Client: A tryptophan on one of the target's helices touches both ends of my starting minibinder. The target is fatty acid-binding-like protein 3 from Trichinellida, or possibly one domain of it.

Target sequence: MERFLGKYHGVGTENMDEYFKARGMVWPLRKMILSMMDPKNAKREFSEMGDGNFIYKDIGSTRTPVNWSFRLGETFTSTSYDGKQHKILFEFDPSGLKLLEKHEIVDEPESQQIYEHYLDNGQLIWVLKIKDTSAKWFYVREQ

Starting binder: MFAEDLMSVARDDSDVEIARRVLEFLAELKDMPPEALIFISADSDENRYLARNEDRIRRLAARR

Structure prediction before any mutation:
Amino acid sequence: MERFLGKYHGVGTENMDEYFKARGMVWPLRKMILSMMDPKNAKREFSEMGDGNFIYKDIGSTRTPVNWSFRLGETFTSTSYDGKQHKILFEFDPSGLKLLEKHEIVDEPESQQIYEHYLDNGQLIWVLKIKDTSAKWFYVREQ
Amino acid sequence: MFAEDLMSVARDDSDVEIARRVLEFLAELKDMPPEALIFISADSDENRYLARNEDRIRRLAARR
């Protein structure tokens, strides 16, 4: 977990139109969202509280801010980015290199989604998957 | 901006109403962080409205 701690801001994305399309968003909505996305406004933070407790924040949100307290391997329930209640779990993959972020919307058992975090060339990579489609957000660590 | 272009090519009241609704939705999105935009529900009233009107919106956008 130590290597993921810090503050980050976005610098780019990959394949977001295909990701939105795979989610069922129609062309006009995708055009609007993509025209408004500036990765540099995306900010996130991993920090520690102590004794194996961590905090994840999406910084700068005024509509659905994310501020989760969590322990690795322990499911918790909180309000997520979509404003719905999610069961959320952070854990490492078997290699120990990927931090998995697992979501299930409360009372929607088929809503399961897994996001991945890994480090590459000094960047934090956030991977979004749905069906056979994956998209990426690229973040750099702030000083 | 996509929505402003739709208004400039609108020819009747139906075109104007669609362009107006798109502008209103864009105003709502401006307050969201980029990461929150990726979690907008496909089952939203906005996505359903845009889906019902997609063919007309495409035709309007093609007038440019």

Consultant: That is target Trp27. The site extends from its helix through neighbouring loops to strands bearing Arg44, Trp126 and Trp137. Every structure and binding outcome here is predicted, and none is measured.

Client: With the starting binder as the current lead, does K30Y with I40L make a stronger binder?

Consultant: No, it is predicted to be far weaker. In the binder's loops, Lys30 lies against target Met36, while Ile40 touches target Ile33 and forms a backbone hydrogen bond with Arg23. The variant has no reliable pose, so neither change can be singled out.

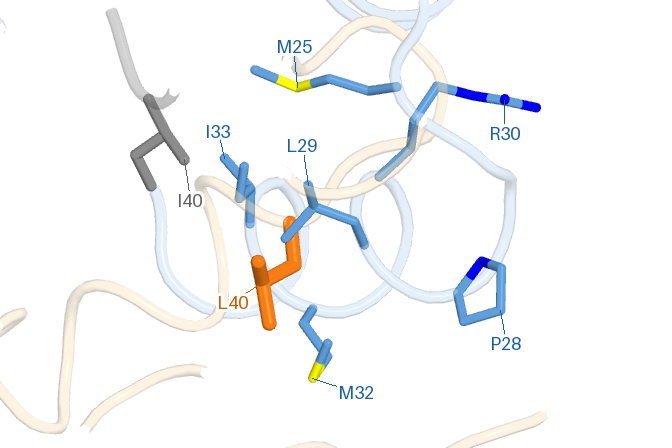
I40L overlaid on the earlier design's pose near target Met25 and Ile33, with the old side chain gray, the new orange and target residues blue. The close-ups each come from a single predicted structure, whose polar contacts are dashed; the text follows the consensus of the predictions, so the two can differ.

Client: Is I38R beneficial?

Consultant: It looks inconsequential in the prediction, so the current lead stays. Ile38, in the binder's third helix, nestles among target Met16, Phe20, Trp126, Leu128 and Trp137. Arginine keeps some of that packing and the backbone bond to target Arg23. It forms a salt bridge with target Glu101 but approaches the like-charged Arg44, so gains and losses may cancel.

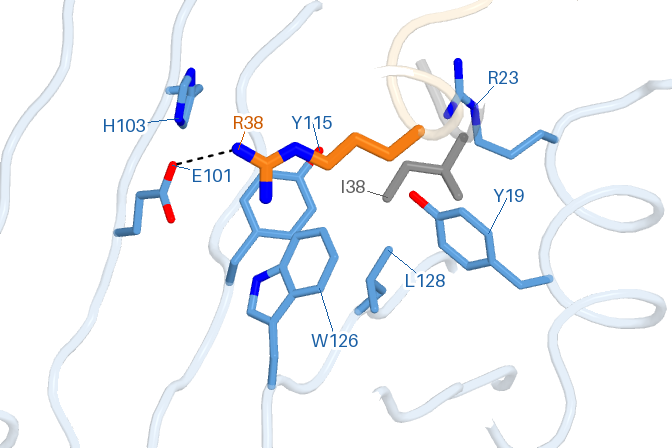
I38R near target Arg23, Glu101 and Trp126.

Client: Would F39T with R58L outcompete the current lead?

Consultant: No, it is expected to lose. Binder Phe39 fits against target Tyr81, Asp82, Tyr115 and Trp126, and Arg58, in the fourth helix, against target Trp27. No dependable pose emerges. Threonine may be too small for that aromatic cluster, though the two changes can't be separated.

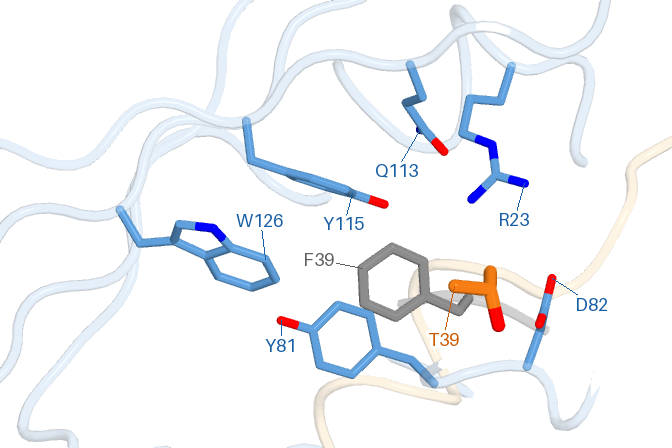
F39T near target Tyr81, Tyr115 and Trp126.

Client: Would you expect P34L with E54F to destabilise the complex?

Consultant: Yes, it is predicted to be less stable. Binder Pro34 starts the third helix against target Asn41, Ala42 and Trp137, and Glu54, in the fourth, touches target Pro28. Proline suits a helix's first turn, so losing it may matter, but the variant's pose is too uncertain to tell.

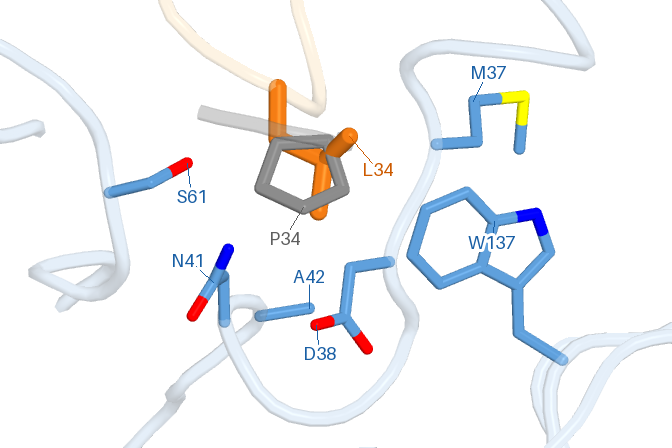
P34L near target Asn41, Ala42 and Trp137.

Client: Is the L37D variant a stronger binder?

Consultant: No, the prediction is weaker binding. Leu37, in the binder's third helix, rests on target Ile33. No trustworthy pose shows the new contacts, but a charged carboxylate is probably a poor match for that greasy surface.

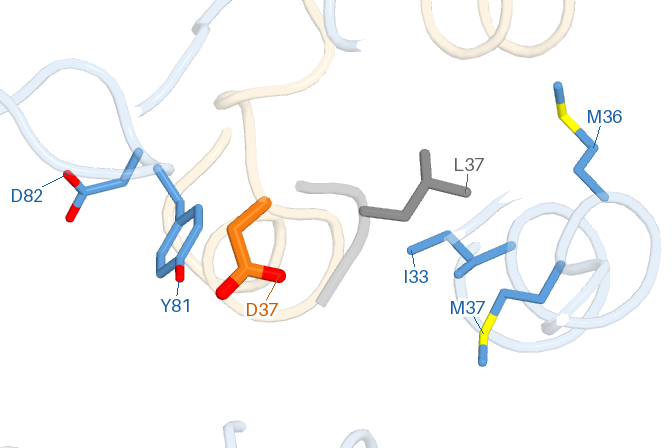
L37D overlaid on the earlier design's pose near target Ile33, Met36 and Met37.

Client: Can E54F with I57V be regarded as beneficial?

Consultant: No, it is modelled as detrimental. Binder Glu54 and Ile57 both touch target Pro28, and the variant finds no convincing pose. Both designs containing Phe54 fare worse, which casts suspicion on it without isolating it.

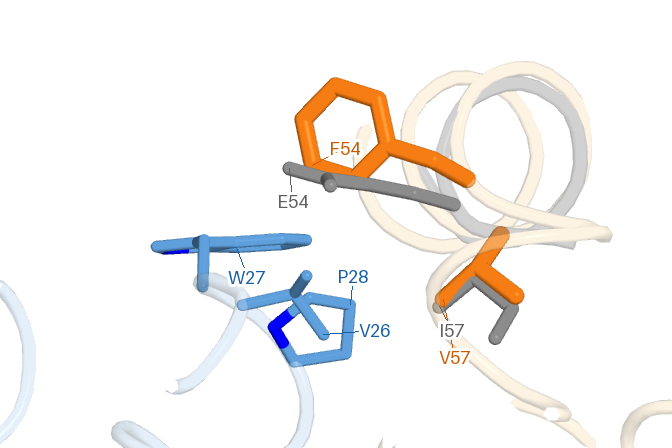
E54F and I57V near target Val26, Trp27 and Pro28.

Client: Would P33S outcompete the current lead?

Consultant: Yes, it is predicted to, and it becomes the current lead. In the loop before the binder's third helix, Pro33 touches target Ser61. Serine reaches Gly60 as well, and binder Leu37 gains contact with target Met37. A small, less rigid residue may let the two loops settle together.

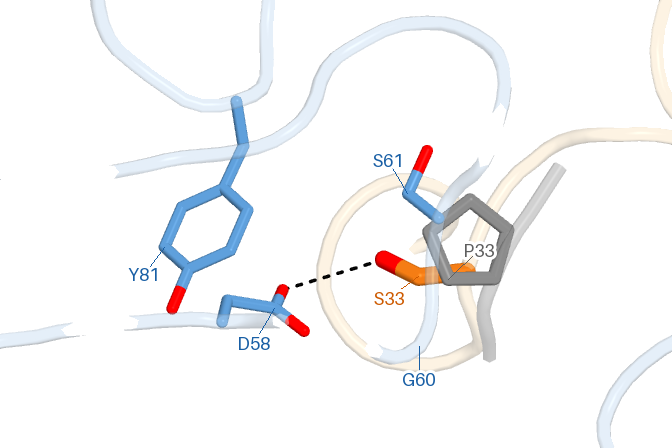
P33S beside target Gly60 and Ser61.

Client: Would S33H with L37M destabilise the complex?

Consultant: Yes, the modelled complex is less stable. Histidine keeps serine's contacts and adds a hydrogen bond to the backbone of target Asn41. Methionine keeps leucine's contacts with target Met36 and Met37 and adds Ile33. However, binder Glu28 loses its backbone bond to target Arg63, and binder Pro34 and Glu35 lose some packing. The local gains may come at the cost of the surrounding fit.

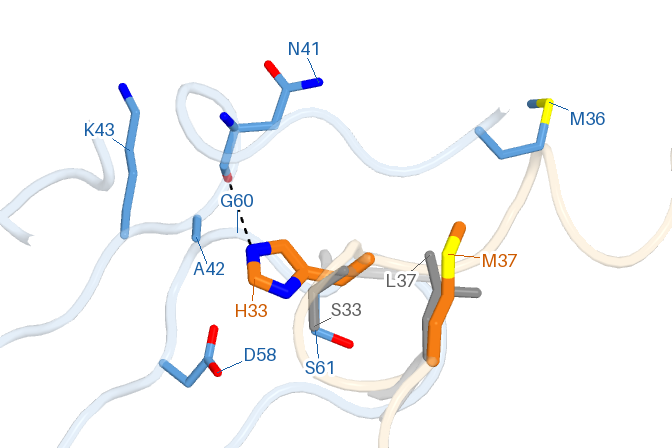
S33H and L37M near target Met36, Asn41 and Ser61.

Client: Does S33L with L37I bind more strongly?

Consultant: No, its predicted binding is far weaker. Leucine still touches target Gly60 and Ser61, but isoleucine trades target Met36 and Met37 for Phe20 and Ile33. Binder Glu28 again loses its bond to target Arg63, and binder Ile38 leaves target Trp137. Either the bulkier loop residue or the branched helix residue could be shifting the binder.

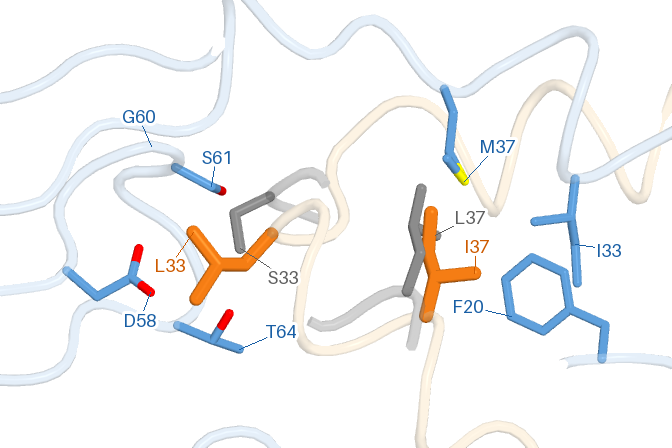
S33L and L37I near target Phe20, Ile33 and Ser61.

Client: Is L29H with L50A beneficial?

Consultant: No, it is predicted to be highly detrimental. Leu29, in the binder's second helix, covers target Met36, whereas histidine only grazes Arg63. Leu50, in the fourth, covers target Pro28 and Leu29, whereas alanine reaches only Val26. Giving up two hydrophobic contact patches probably outweighs the packing gained elsewhere.

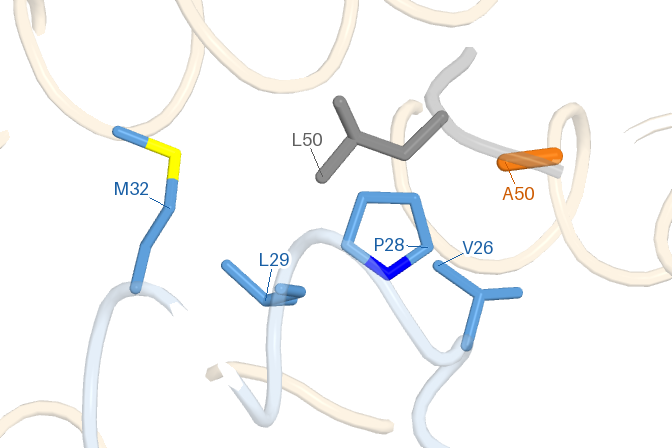
L50A near target Val26, Pro28 and Leu29.

Client: Would S14R with L26R outcompete the current lead?

Consultant: Yes, it is expected to, and both changes carry forward. Both sit in the binder's second helix, where position 14 makes no lasting target contact before or after. Arg26 lies against target Met32 and Met36 as leucine does, presumably using its hydrocarbon stem. Binder Phe2 gains target Pro28, while binder Val22 loses target Met32. These contacts don't clearly explain the improvement.

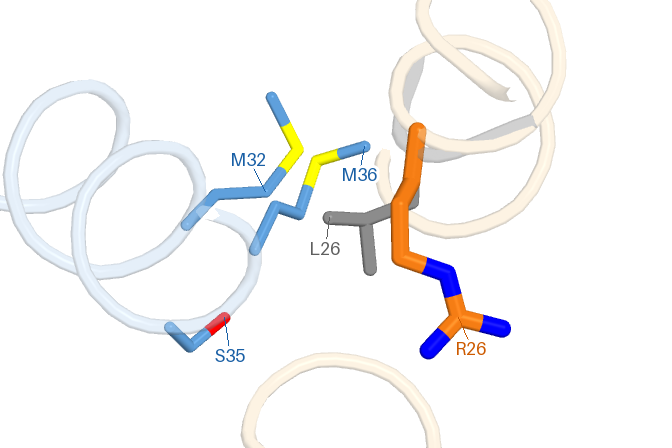
L26R beside target Met32 and Met36.

Client: Would you expect F39L with A51Y to destabilise the complex?

Consultant: Yes, stability is predicted to fall. Unlike binder Phe39, leucine misses target Tyr115 and Trp126, touching only Tyr81 and Asp82. Tyr51, in the fourth helix, meets just target Val26, as alanine does, and binder Leu37 loses both target methionines. The missing aromatic ring is a plausible cause, though it isn't isolated.

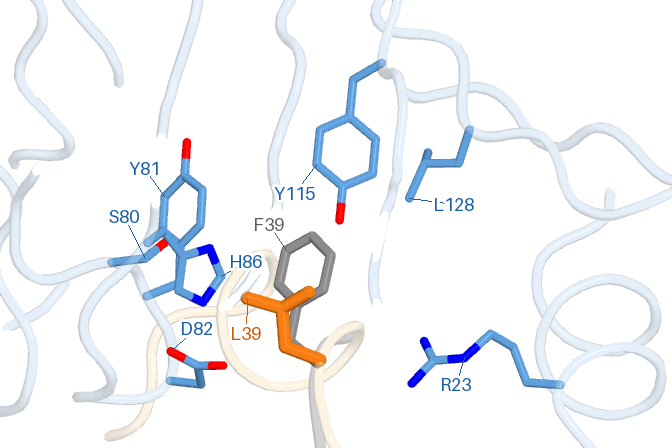
F39L near target Tyr81, Asp82 and Tyr115.

Client: Is the variant with K30R and S33N a stronger binder?

Consultant: No, it is computed to be weaker. Binder Lys30 makes a backbone hydrogen bond with target Arg63, whereas arginine merely brushes Met36. Asparagine only skims target Gly60, Ser61 and their neighbours, where serine sits close. Binder Glu28 also loses its bond to target Arg63, suggesting that the loop loosens.

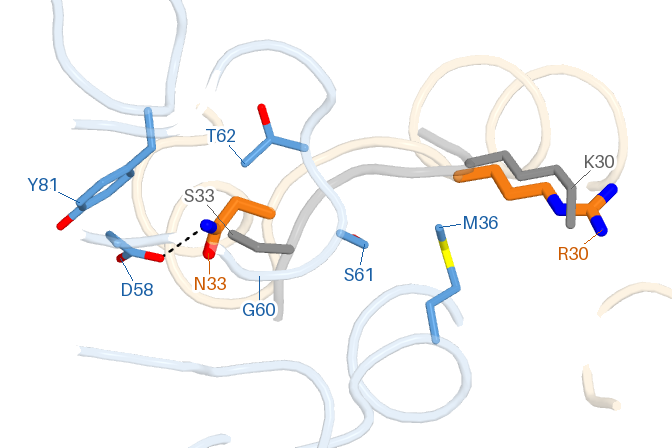
S33N and K30R near target Met36, Gly60 and Ser61.

Client: Can L60M be regarded as beneficial?

Consultant: No, it makes little predicted difference, and the current lead stays. Neither leucine nor methionine at this spot in the binder's fourth helix keeps contact with the target, which probably explains it.

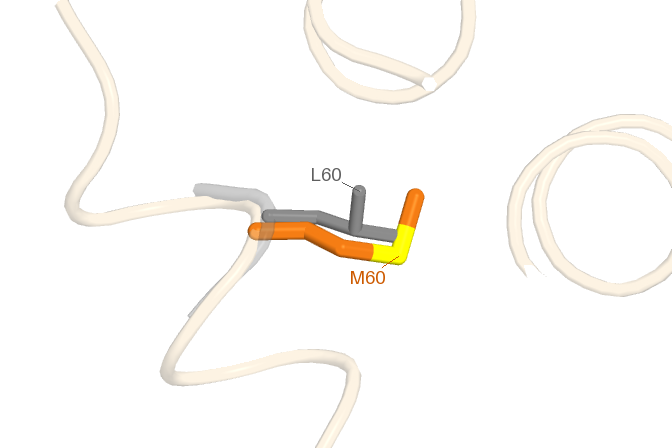
L60M, with no target residue close enough to draw.

Client: Would I38A with R58I outcompete the current lead?

Consultant: Yes, the prediction favors it, and it becomes the current lead. Alanine gives up target Met16, Trp126 and Leu128, but touches Phe20 and keeps Trp137 and the backbone bond to Arg23. Ile58 takes arginine's place against target Trp27. Binder Ser33 leaves target Ser61 and forms hydrogen bonds with Thr64, which binder Met32 now also touches. Alanine may let the binder reseat, or isoleucine may suit the tryptophan ring better, so the credit stays with the pair.

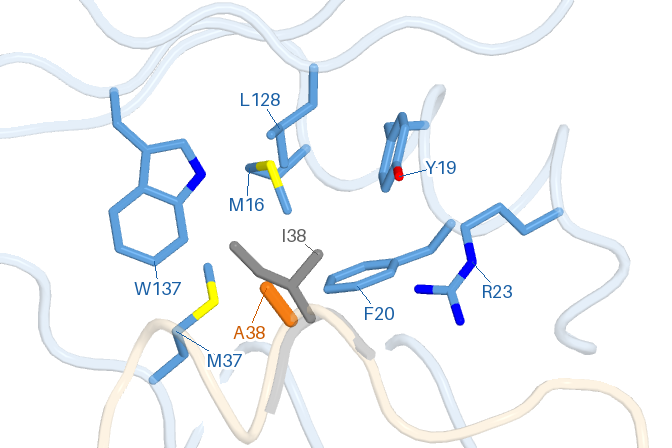
I38A near target Phe20, Arg23 and Trp137.

Client: Would E35D destabilise the complex?

Consultant: Yes, the predicted destabilisation is large. Glu35, in the binder's third helix, forms a salt bridge with target Arg44 and a hydrogen bond with Tyr139. Aspartate, one carbon shorter, keeps the salt bridge and stays near the like-charged target Asp58, but loses Tyr139 and the packing against Ala42 and Tyr81. The binder's loop also loses its backbone bond to target Thr64. Reach appears to matter here, beyond charge alone.

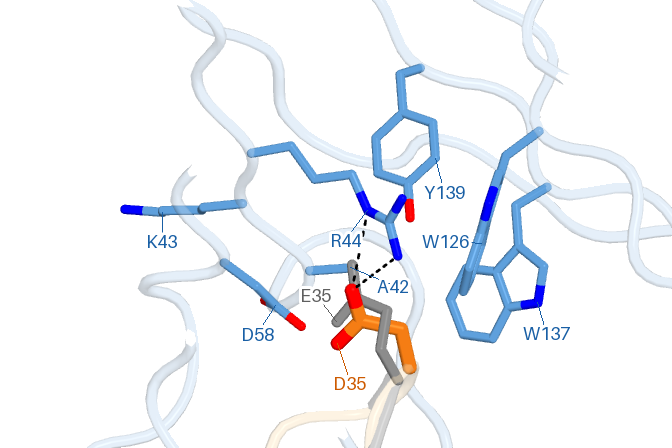
E35D near target Arg44, Asp58 and Tyr139.

Client: Which design is best overall?

Consultant: The one carrying S14R, L26R, P33S, I38A and R58I. It is predicted to bind far better than the starting binder, with a confidently modelled interface.

Final binder: MFAEDLMSVARDDRDVEIARRVLEFRAELKDMSPEALAFISADSDENRYLARNEDRIIRLAARR

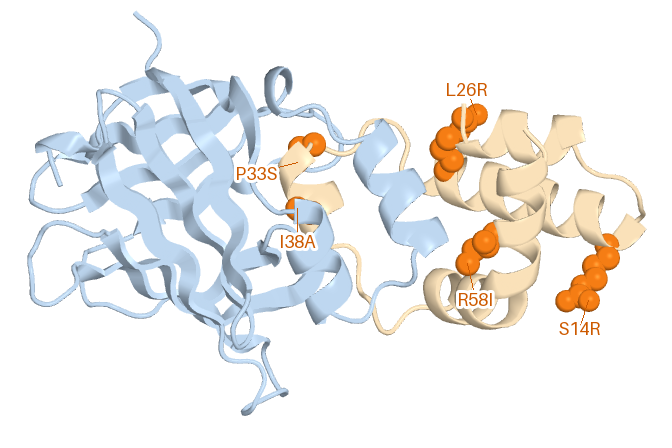
The final complex, with the target pale blue, the binder pale orange and side chains that differ from the start as orange spheres.

Client: So what does this target want from a binder?

Consultant: The predictions favor a third helix with glutamate at 35, long enough to reach both target Arg44 and Tyr139, and leucine at 37 against the target's methionines. They favor serine just before it, at 33, beside target Gly60 and Thr64, with the binder's backbone bonding to Arg63 and Arg23. Position 38 tolerates arginine, and alanine works there alongside isoleucine at 58, against target Trp27.

On evidence from paired changes, they also favor keeping binder Pro34, Phe39 in the target's aromatic cluster, and Leu29 and Leu50 on its hydrophobic helix surfaces. They argue against aspartate at 35 or 37 and, less certainly, against larger residues replacing serine at 33, smaller ones at 39 and phenylalanine at 54.